The target is the outer membrane chaperone Skp from Bacteroidota.

Target sequence: MKAKFLVIPLFCLLGTASLAQDVTVTDEELTKYATAMDSINEMSAEVKEMITELVKNNKAVTAARYNEISKIIADETKLAEAKATSEEVAFVKELAVKRDSATAQINAAVQSLAKDYVGASTFNKVRKA

Starting binder sequence: MSAEEARRRLRRFAAEQEHPLRAWDAYESGDDDDLDEDDVIFVAFFGDEIRELFEAQYRGALRLLRQ

Folding the sequences together gives this model.
């Protein structure tokens, strides 16, 4: 009985696998993604303007103190070492609530744009490919 | 909008994201003394969660610009 040996073609997998993983979009998909990024960027810029105004015009902390307290807000020992006052801590915690709200709004906008405008398949292949 | 205009917008978006992303790196490493005060306020306010979103959006734009 004759033995038959099959040589598996090595060639076909390396180059085509790279191309198959490529992020390729239609012109329509490209324009939708760019529009979505403009919208998200505008929202983020509005939040940046709001928080900059709040930090610079409050009576509890300077901007430098806000940045110092923000780094340690979760650590009561470090807050005591920095001699953080209850007024300073309250302001930083108030801004943390605003951060949670702003972050939720931005994430919701991203999810809505991905699902209802760009298309989830398009968005995911661009973001996670 | 045309595909060429979309690419111009993505290039501008990517360039605009490089500044805050570098500020995040400096802030987290403790090298934030050289940062602009407004940038430090921004990254201190948002923290890590929104940073990951901005990084993903930035990388997505770069991927599209390379095709």
């Amino acid at each position: 009985m004759k033995a038959k040996f099959l040589v598996i073609p090595l060639f076909c997998l390396l180059g085509t696998a790279s191309l198959a993983q490529d992020v390729t979009v239609t012109d329509e998909e490209l324009t939708k993604y760019a529009t979505a990024m403009d919208s998200i960027n505008e929202m983020s810029a509005e939040v940046k303007e709001m928080i900059t105004e709040l930090v610079k015009n409050n009576k509890a902390v300077t901007a430098a103190r806000y940045n110092e307290i923000s780094k340690i807000i979760a650590d009561e020992t470090k807050l005591a070492e920095a001699k953080a006052t209850s007024e300073e801590v309250a302001f930083v915690k108030e801004l943390a609530v605003k951060r949670d709200s702003a972050t939720a709004q931005i994430n919701a906008a991203v999810q809505s744009l991905a699902k209802d405008y760009v298309g989830a398949s398009t968005f995911n292949k661009v973001r996670k490919a | 909008m045309s595909a060429e205009e979309a690419r111009r917008r993505l290039r501008r978006f990517a360039a605009e994201q490089e500044h805050p992303l570098r500020a995040w790196d400096a802030y987290e490493s403790g090298d934030d003394d050289d940062l602009d005060e407004d940038d430090v306020i921004f990254v201190a306010f948002f923290g890590d969660e929104i940073r990951e979103l901005f990084e993903a959006q930035y990388r997505g734009a770069l991927r599209l610009l390379r095709q």

All structures and binding effects described here are computed predictions, not measurements.

The first mutant makes the replacement L10→Y in the starting binder, which is the template until a better design takes over. L10, in helix 1, rests against target Y33 and A34. With L10→Y, interaction with the target is predicted to be strongly disfavoured. The tyrosine keeps those contacts, reaches target L30 and M37, and hydrogen-bonds to the backbone of L30 and A34. Despite the extra contacts, the ring may be too bulky or polar for this largely hydrophobic patch.

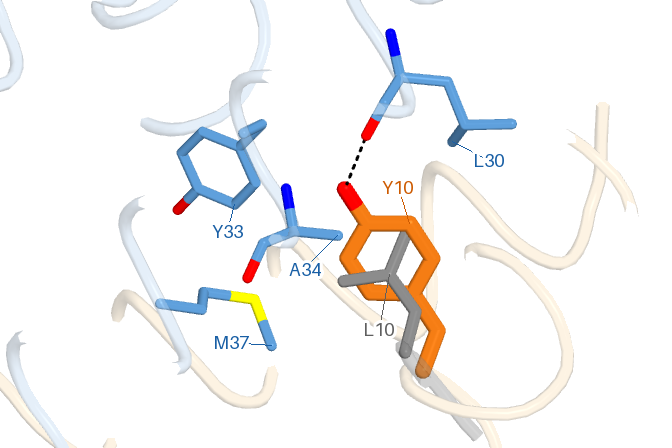
Binder L10→Y, with the old side chain in gray, the new one in orange, and target L30, Y33, A34 and M37 in blue. These views use one predicted model apiece and draw its polar contacts as dashes; only those that persist from model to model count as bonds in the text.

F45→L changes a helix 2 residue lying against target I51, L95, K98 and R99. After this replacement, the binder is expected to show about the same affinity as the template. Leucine retains only target I51 and L95, but binder F46 picks up I51 and R99, which may compensate.

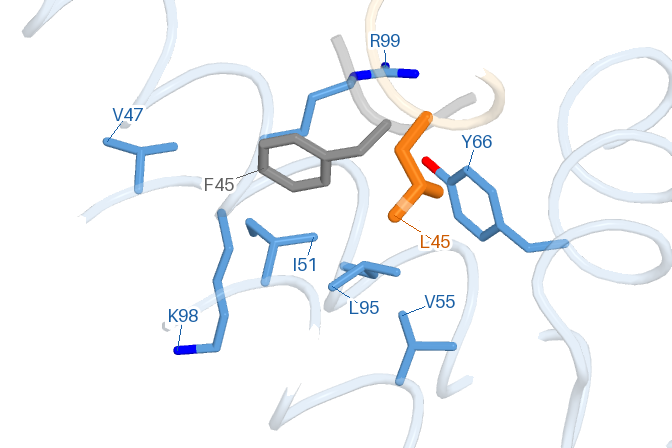
Binder F45→L among target residues including I51, L95, K98 and R99.

Q17→M replaces a helix 1 glutamine that hydrogen-bonds to target N41. Here the replacement keeps predicted binding steady. Methionine gives up the bond and only grazes N41, suggesting that this bond contributes little on its own.

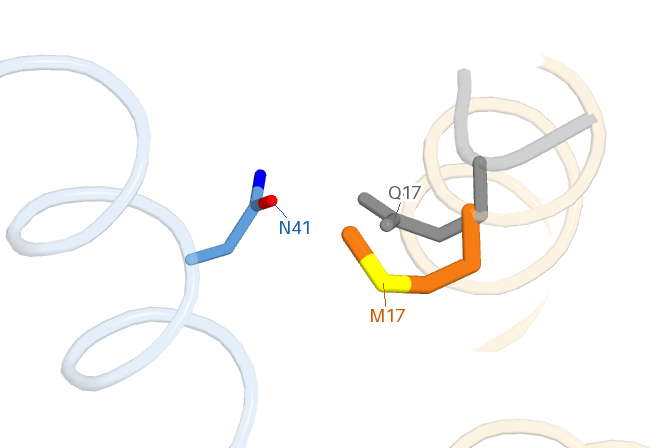
Binder Q17→M beside target N41.

A61→L enlarges a helix 3 residue in marginal contact with target Y33. Its predicted effect on binding, judged against the template, is a reduction. Leucine reaches target M37, while hydrogen bonds from binder E16 and Q17 to target N41, and from binder E49 to target N107, disappear. The added bulk may nudge the binder out of its seat.

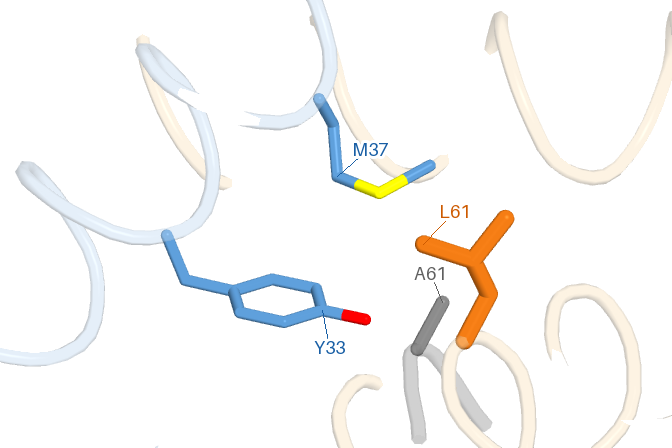
Binder A61→L with target Y33 and M37.

L10→Q puts an amide in place of the leucine that meets target Y33 and A34. In this mutant, the modelled interaction is disfavoured. Glutamine touches the same residues, so the likely cost is chemical: a polar group is partly shielded from water without gaining a hydrogen bond to the target.

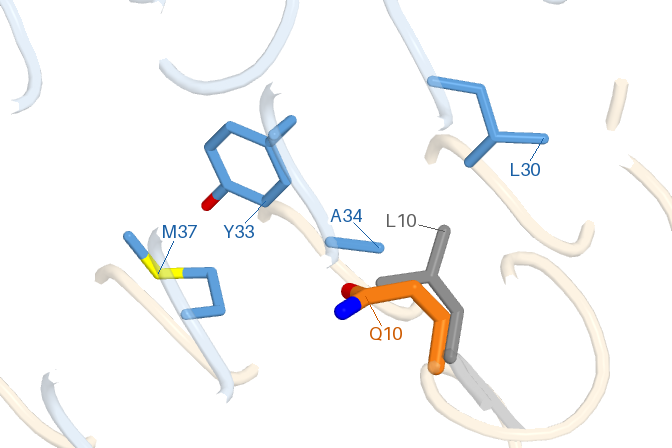
Binder L10→Q with target L30, Y33, A34 and M37.

G60→L adds a side chain in helix 3, where glycine only just reaches target Y33 and V126. After G60→L, the binder is predicted to lose affinity relative to the template. Leucine contacts target V126, R127 and A129, and binder F42 loses target I51. The contacts do not clearly explain the loss, though the helix may need room to lie close to the target here.

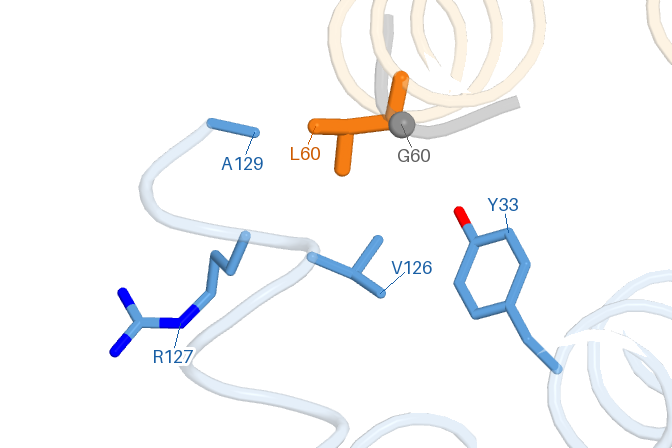
Binder G60→L with target Y33, V126, R127 and A129.

D38→E lengthens an acidic residue in helix 2 that forms a salt bridge with target K56. Here the replacement leaves computed binding about level. Glutamate preserves the bridge and also touches target T52, so either length appears to deliver the charge adequately.

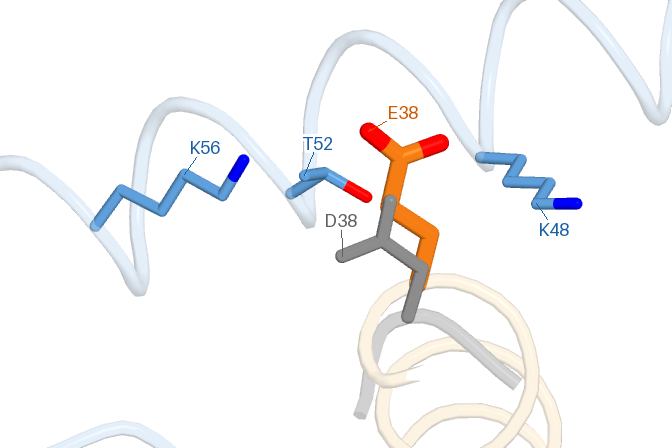
Binder D38→E with target K48, T52 and K56.

F46→P replaces a helix 2 ring that sits against target V47 and I106. The effect on modelled binding, compared with the template, is a reduction. Proline instead touches target A96 and makes a backbone hydrogen bond to R99, while binder E37 loses its salt bridge to target K56. Proline restricts the backbone and lacks an amide hydrogen, so it may distort the helix end and shift the binder's position.

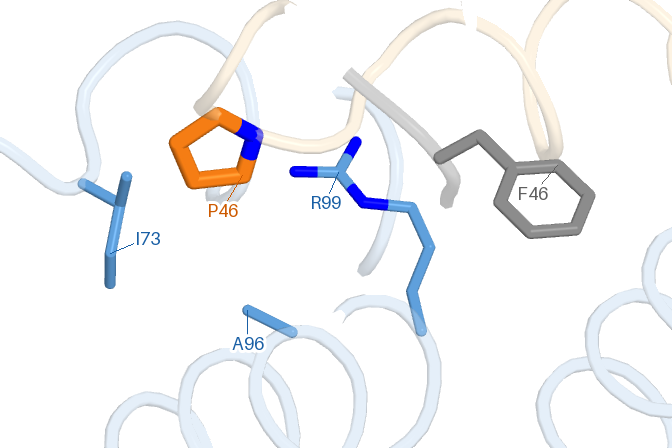
Binder F46→P, with the old binder laid onto the new pose, near target I73, A96 and R99.

A6→L enlarges a helix 1 alanine nestled against target L30 and T31. In this mutant, interaction with the target is expected to be heavily disfavoured. Leucine keeps both partners, but binder M1, A3 and R7 lose their contacts with target T31, D27 and L30, respectively. The larger side chain probably acts as a wedge, lifting the start of the helix away.

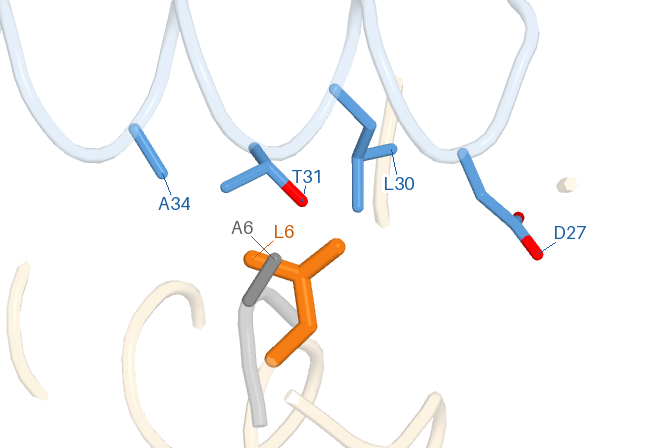
Binder A6→L with target D27, L30, T31 and A34.

R63→Q removes a charge from helix 3, where arginine touches target V23 and hydrogen-bonds to the backbone of V126 and R127. After the replacement, predicted affinity is on a par with the template's. Glutamine loses those bonds but contacts target V23 and A129, which suggests that the arginine's bonds are dispensable.

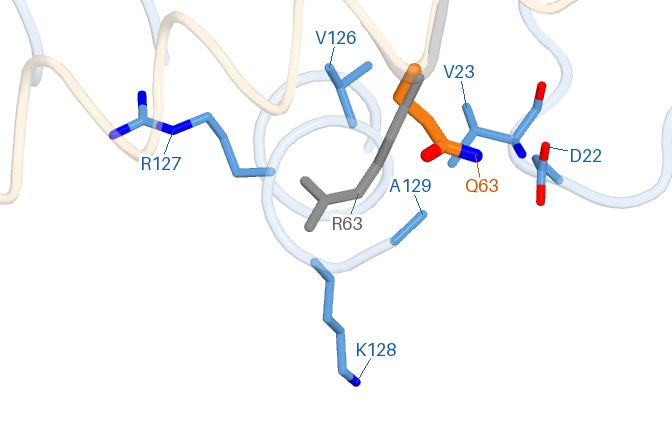
Binder R63→Q with target D22, V23 and V126 through A129.

L35→A trims a residue in the loop before helix 2 that has no lasting contact with the target. Here the replacement raises predicted binding, and the mutant becomes the template. Alanine does not engage the target either, and the interface gains nothing elsewhere, so contacts do not explain the result. One possibility is that the smaller residue changes how the loop positions helix 2.

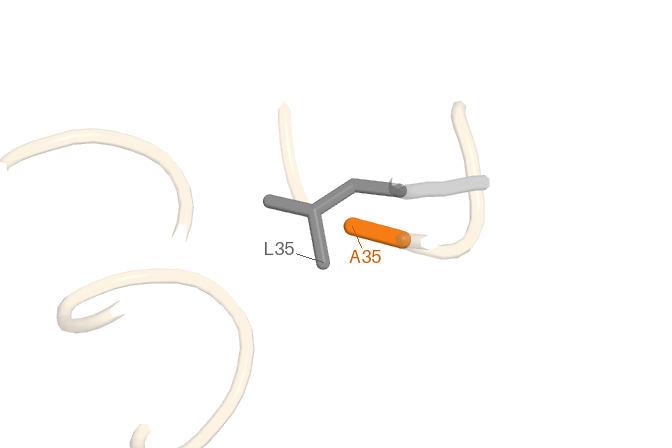
Binder L35→A, with no target residue close enough to be drawn.

A61→S, made on the template carrying L35→A, adds a hydroxyl to the alanine that skims target Y33. Its computed effect on binding is neutral. Serine makes only faint contact with target Y33 and M37. Taken with the leucine mutant, this suggests that small size matters more than polarity at binder position 61.

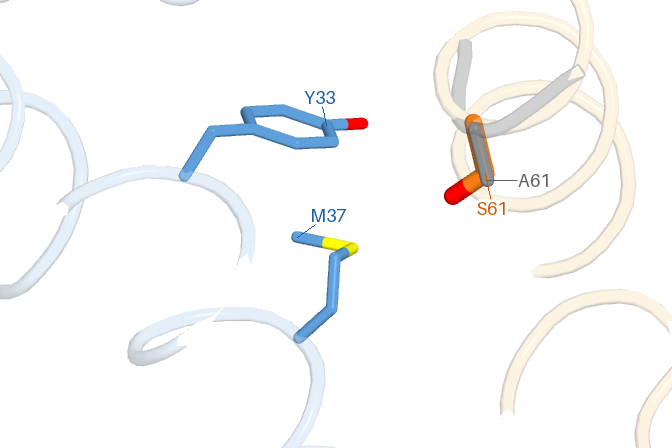
Binder A61→S with target Y33 and M37.

F45→L is now tried alongside L35→A, in a template where the ring contacts target V47, I51, L95, K98 and R99. In this mutant, the predicted interaction is disfavoured. Leucine holds target I51, L95 and R99 and adds Y66, but gives up V47 and K98. The ring may fill this site more fully in the present template, making it harder to replace. A replacement that is neutral in one background need not be neutral in another.

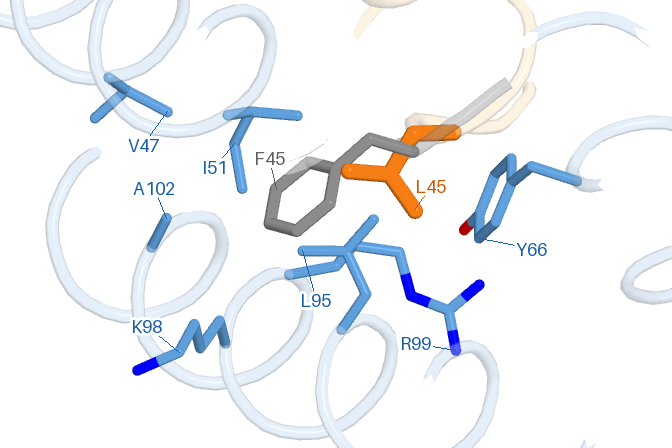
Binder F45→L with target V47, I51, Y66, L95, K98, R99 and A102.

F46→L changes the adjacent ring, which in this template meets target V47, A102 and I106. After F46→L, the binder shows a predicted gain in affinity, and the replacement joins L35→A in the template. Leucine only brushes target R99 and T103. Elsewhere, binder I41 gains target T52, binder F42 gains target S44, and binder Y27 forms a backbone hydrogen bond to target K71, although some other contacts lapse. A smaller residue that, unlike proline, suits a helix may let its neighbours settle better.

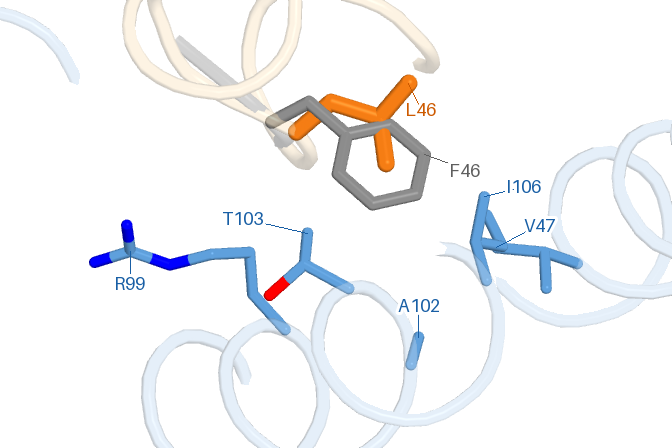
Binder F46→L with target V47, R99, A102, T103 and I106.

I50→L moves the branch point of a helix 3 side chain lying against target T103 and I106. Judged against the updated template, the predicted effect on binding is a reduction. Leucine keeps the same partners, but among several shifts elsewhere, binder F42 loses target S44 and binder F45 loses target A102. Isoleucine's shape may help to hold these nearby rings in place.

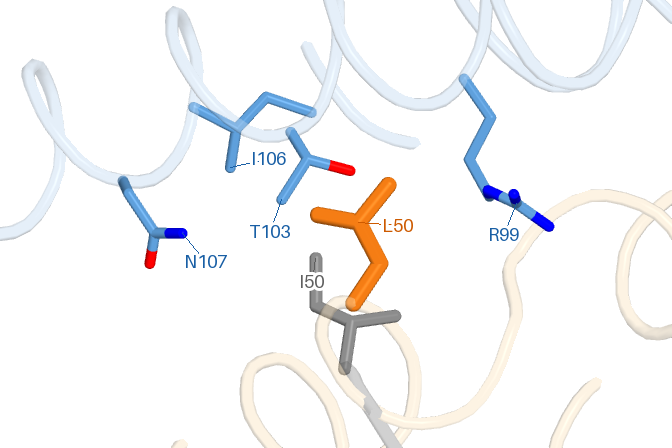
Binder I50→L with target R99, T103, I106 and N107.

E16→T shortens a helix 1 residue that hydrogen-bonds to target N41. In this mutant, interaction with the target is expected to be essentially unaffected. Threonine scarcely reaches N41 and makes no bond to it. As with binder Q17, the hydrogen bond seems to add little, perhaps because water can substitute.

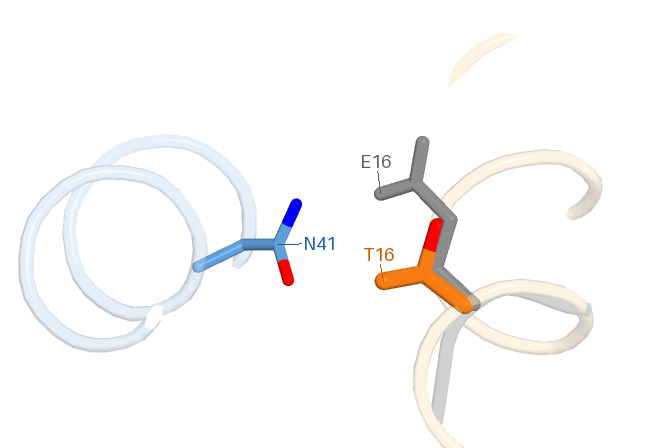
Binder E16→T beside target N41.

L10→A cuts back the helix 1 leucine that contacts target Y33 and A34. Here the replacement lowers modelled binding. Alanine makes no stable contact with the target and probably leaves a gap. Together with the tyrosine and glutamine mutants, this points to a need for a nonpolar side chain of medium size.

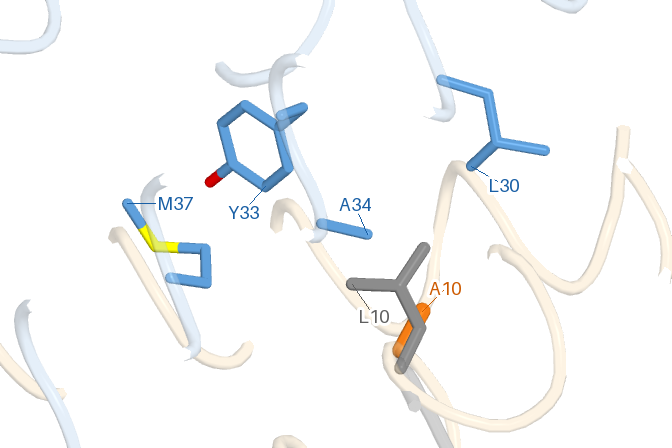
Binder L10→A with target L30, Y33, A34 and M37.

A56→S alters a helix 3 alanine that touches target R127 and hydrogen-bonds to it through the backbone. After A56→S, computed affinity roughly matches the template's. Serine keeps the backbone bond and adds a side-chain bond to R127, which may merely repay the cost of taking the hydroxyl out of water.

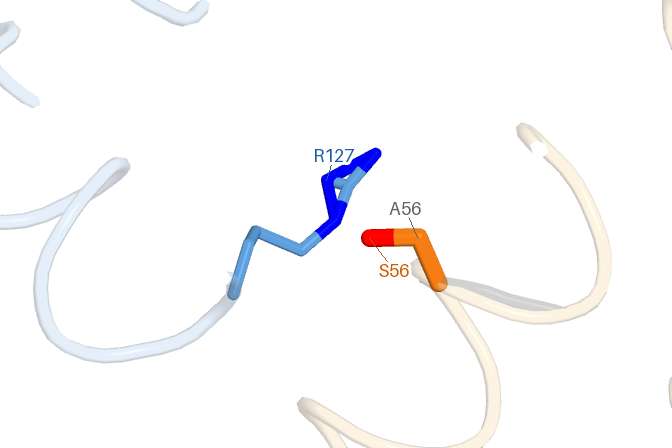
Binder A56→S beside target R127.

E49→Q neutralises a helix 3 glutamate that has no persistent target contact in this template. The predicted effect on binding is neutral. Glutamine only grazes target R99, so the charge at this position appears to matter little.

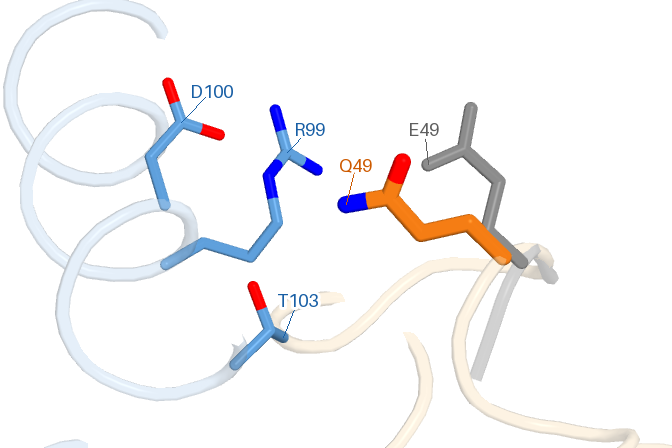
Binder E49→Q with target R99, D100 and T103.

The best design overall is L35→A/F46→L. It is predicted to bind far better than the starting binder, and its interface is modelled with confidence.

Final binder sequence: MSAEEARRRLRRFAAEQEHPLRAWDAYESGDDDDADEDDVIFVAFLGDEIRELFEAQYRGALRLLRQ

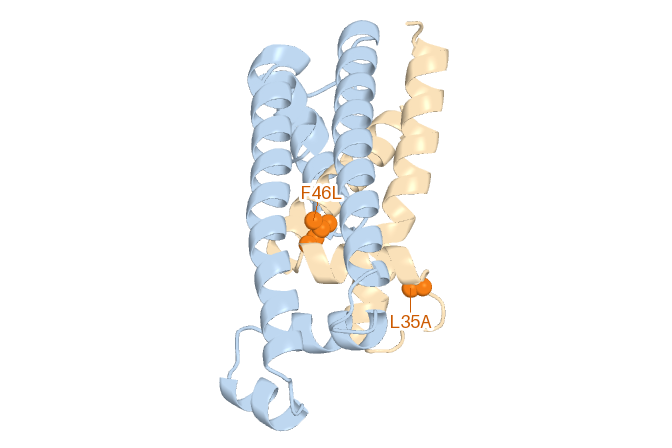
The final complex, with the target in pale blue, the binder in pale orange and the L35→A/F46→L side chains as orange spheres.

Against this target, the predictions favour a close hydrophobic fit without excess bulk. In binder helix 1, position 10 does best as leucine against target Y33 and A34, ahead of the larger, smaller and polar alternatives tried. In helix 2, phenylalanine is the safer choice at position 45, facing target V47, I51 and L95. In helix 3, position 50 prefers isoleucine to leucine against target T103 and I106. Binder I41, F42 and L64 also make hydrophobic contacts, and acidic residues at binder positions 37 to 39 pair with target K48 and K56, but the need for these features is untested.

The predictions also favour small residues where the binder approaches the target closely: alanine at 6, glycine at 60, and alanine or serine at 61. Leucine is best avoided at all three, as is proline at 46. Both gains in predicted binding come from smaller side chains that make little or no target contact themselves, alanine at 35 and leucine at 46. Binder positions 16, 17, 49, 56 and 63 tolerate the single replacements tried, so side-chain size and shape appear to count for more here than any one of their hydrogen bonds.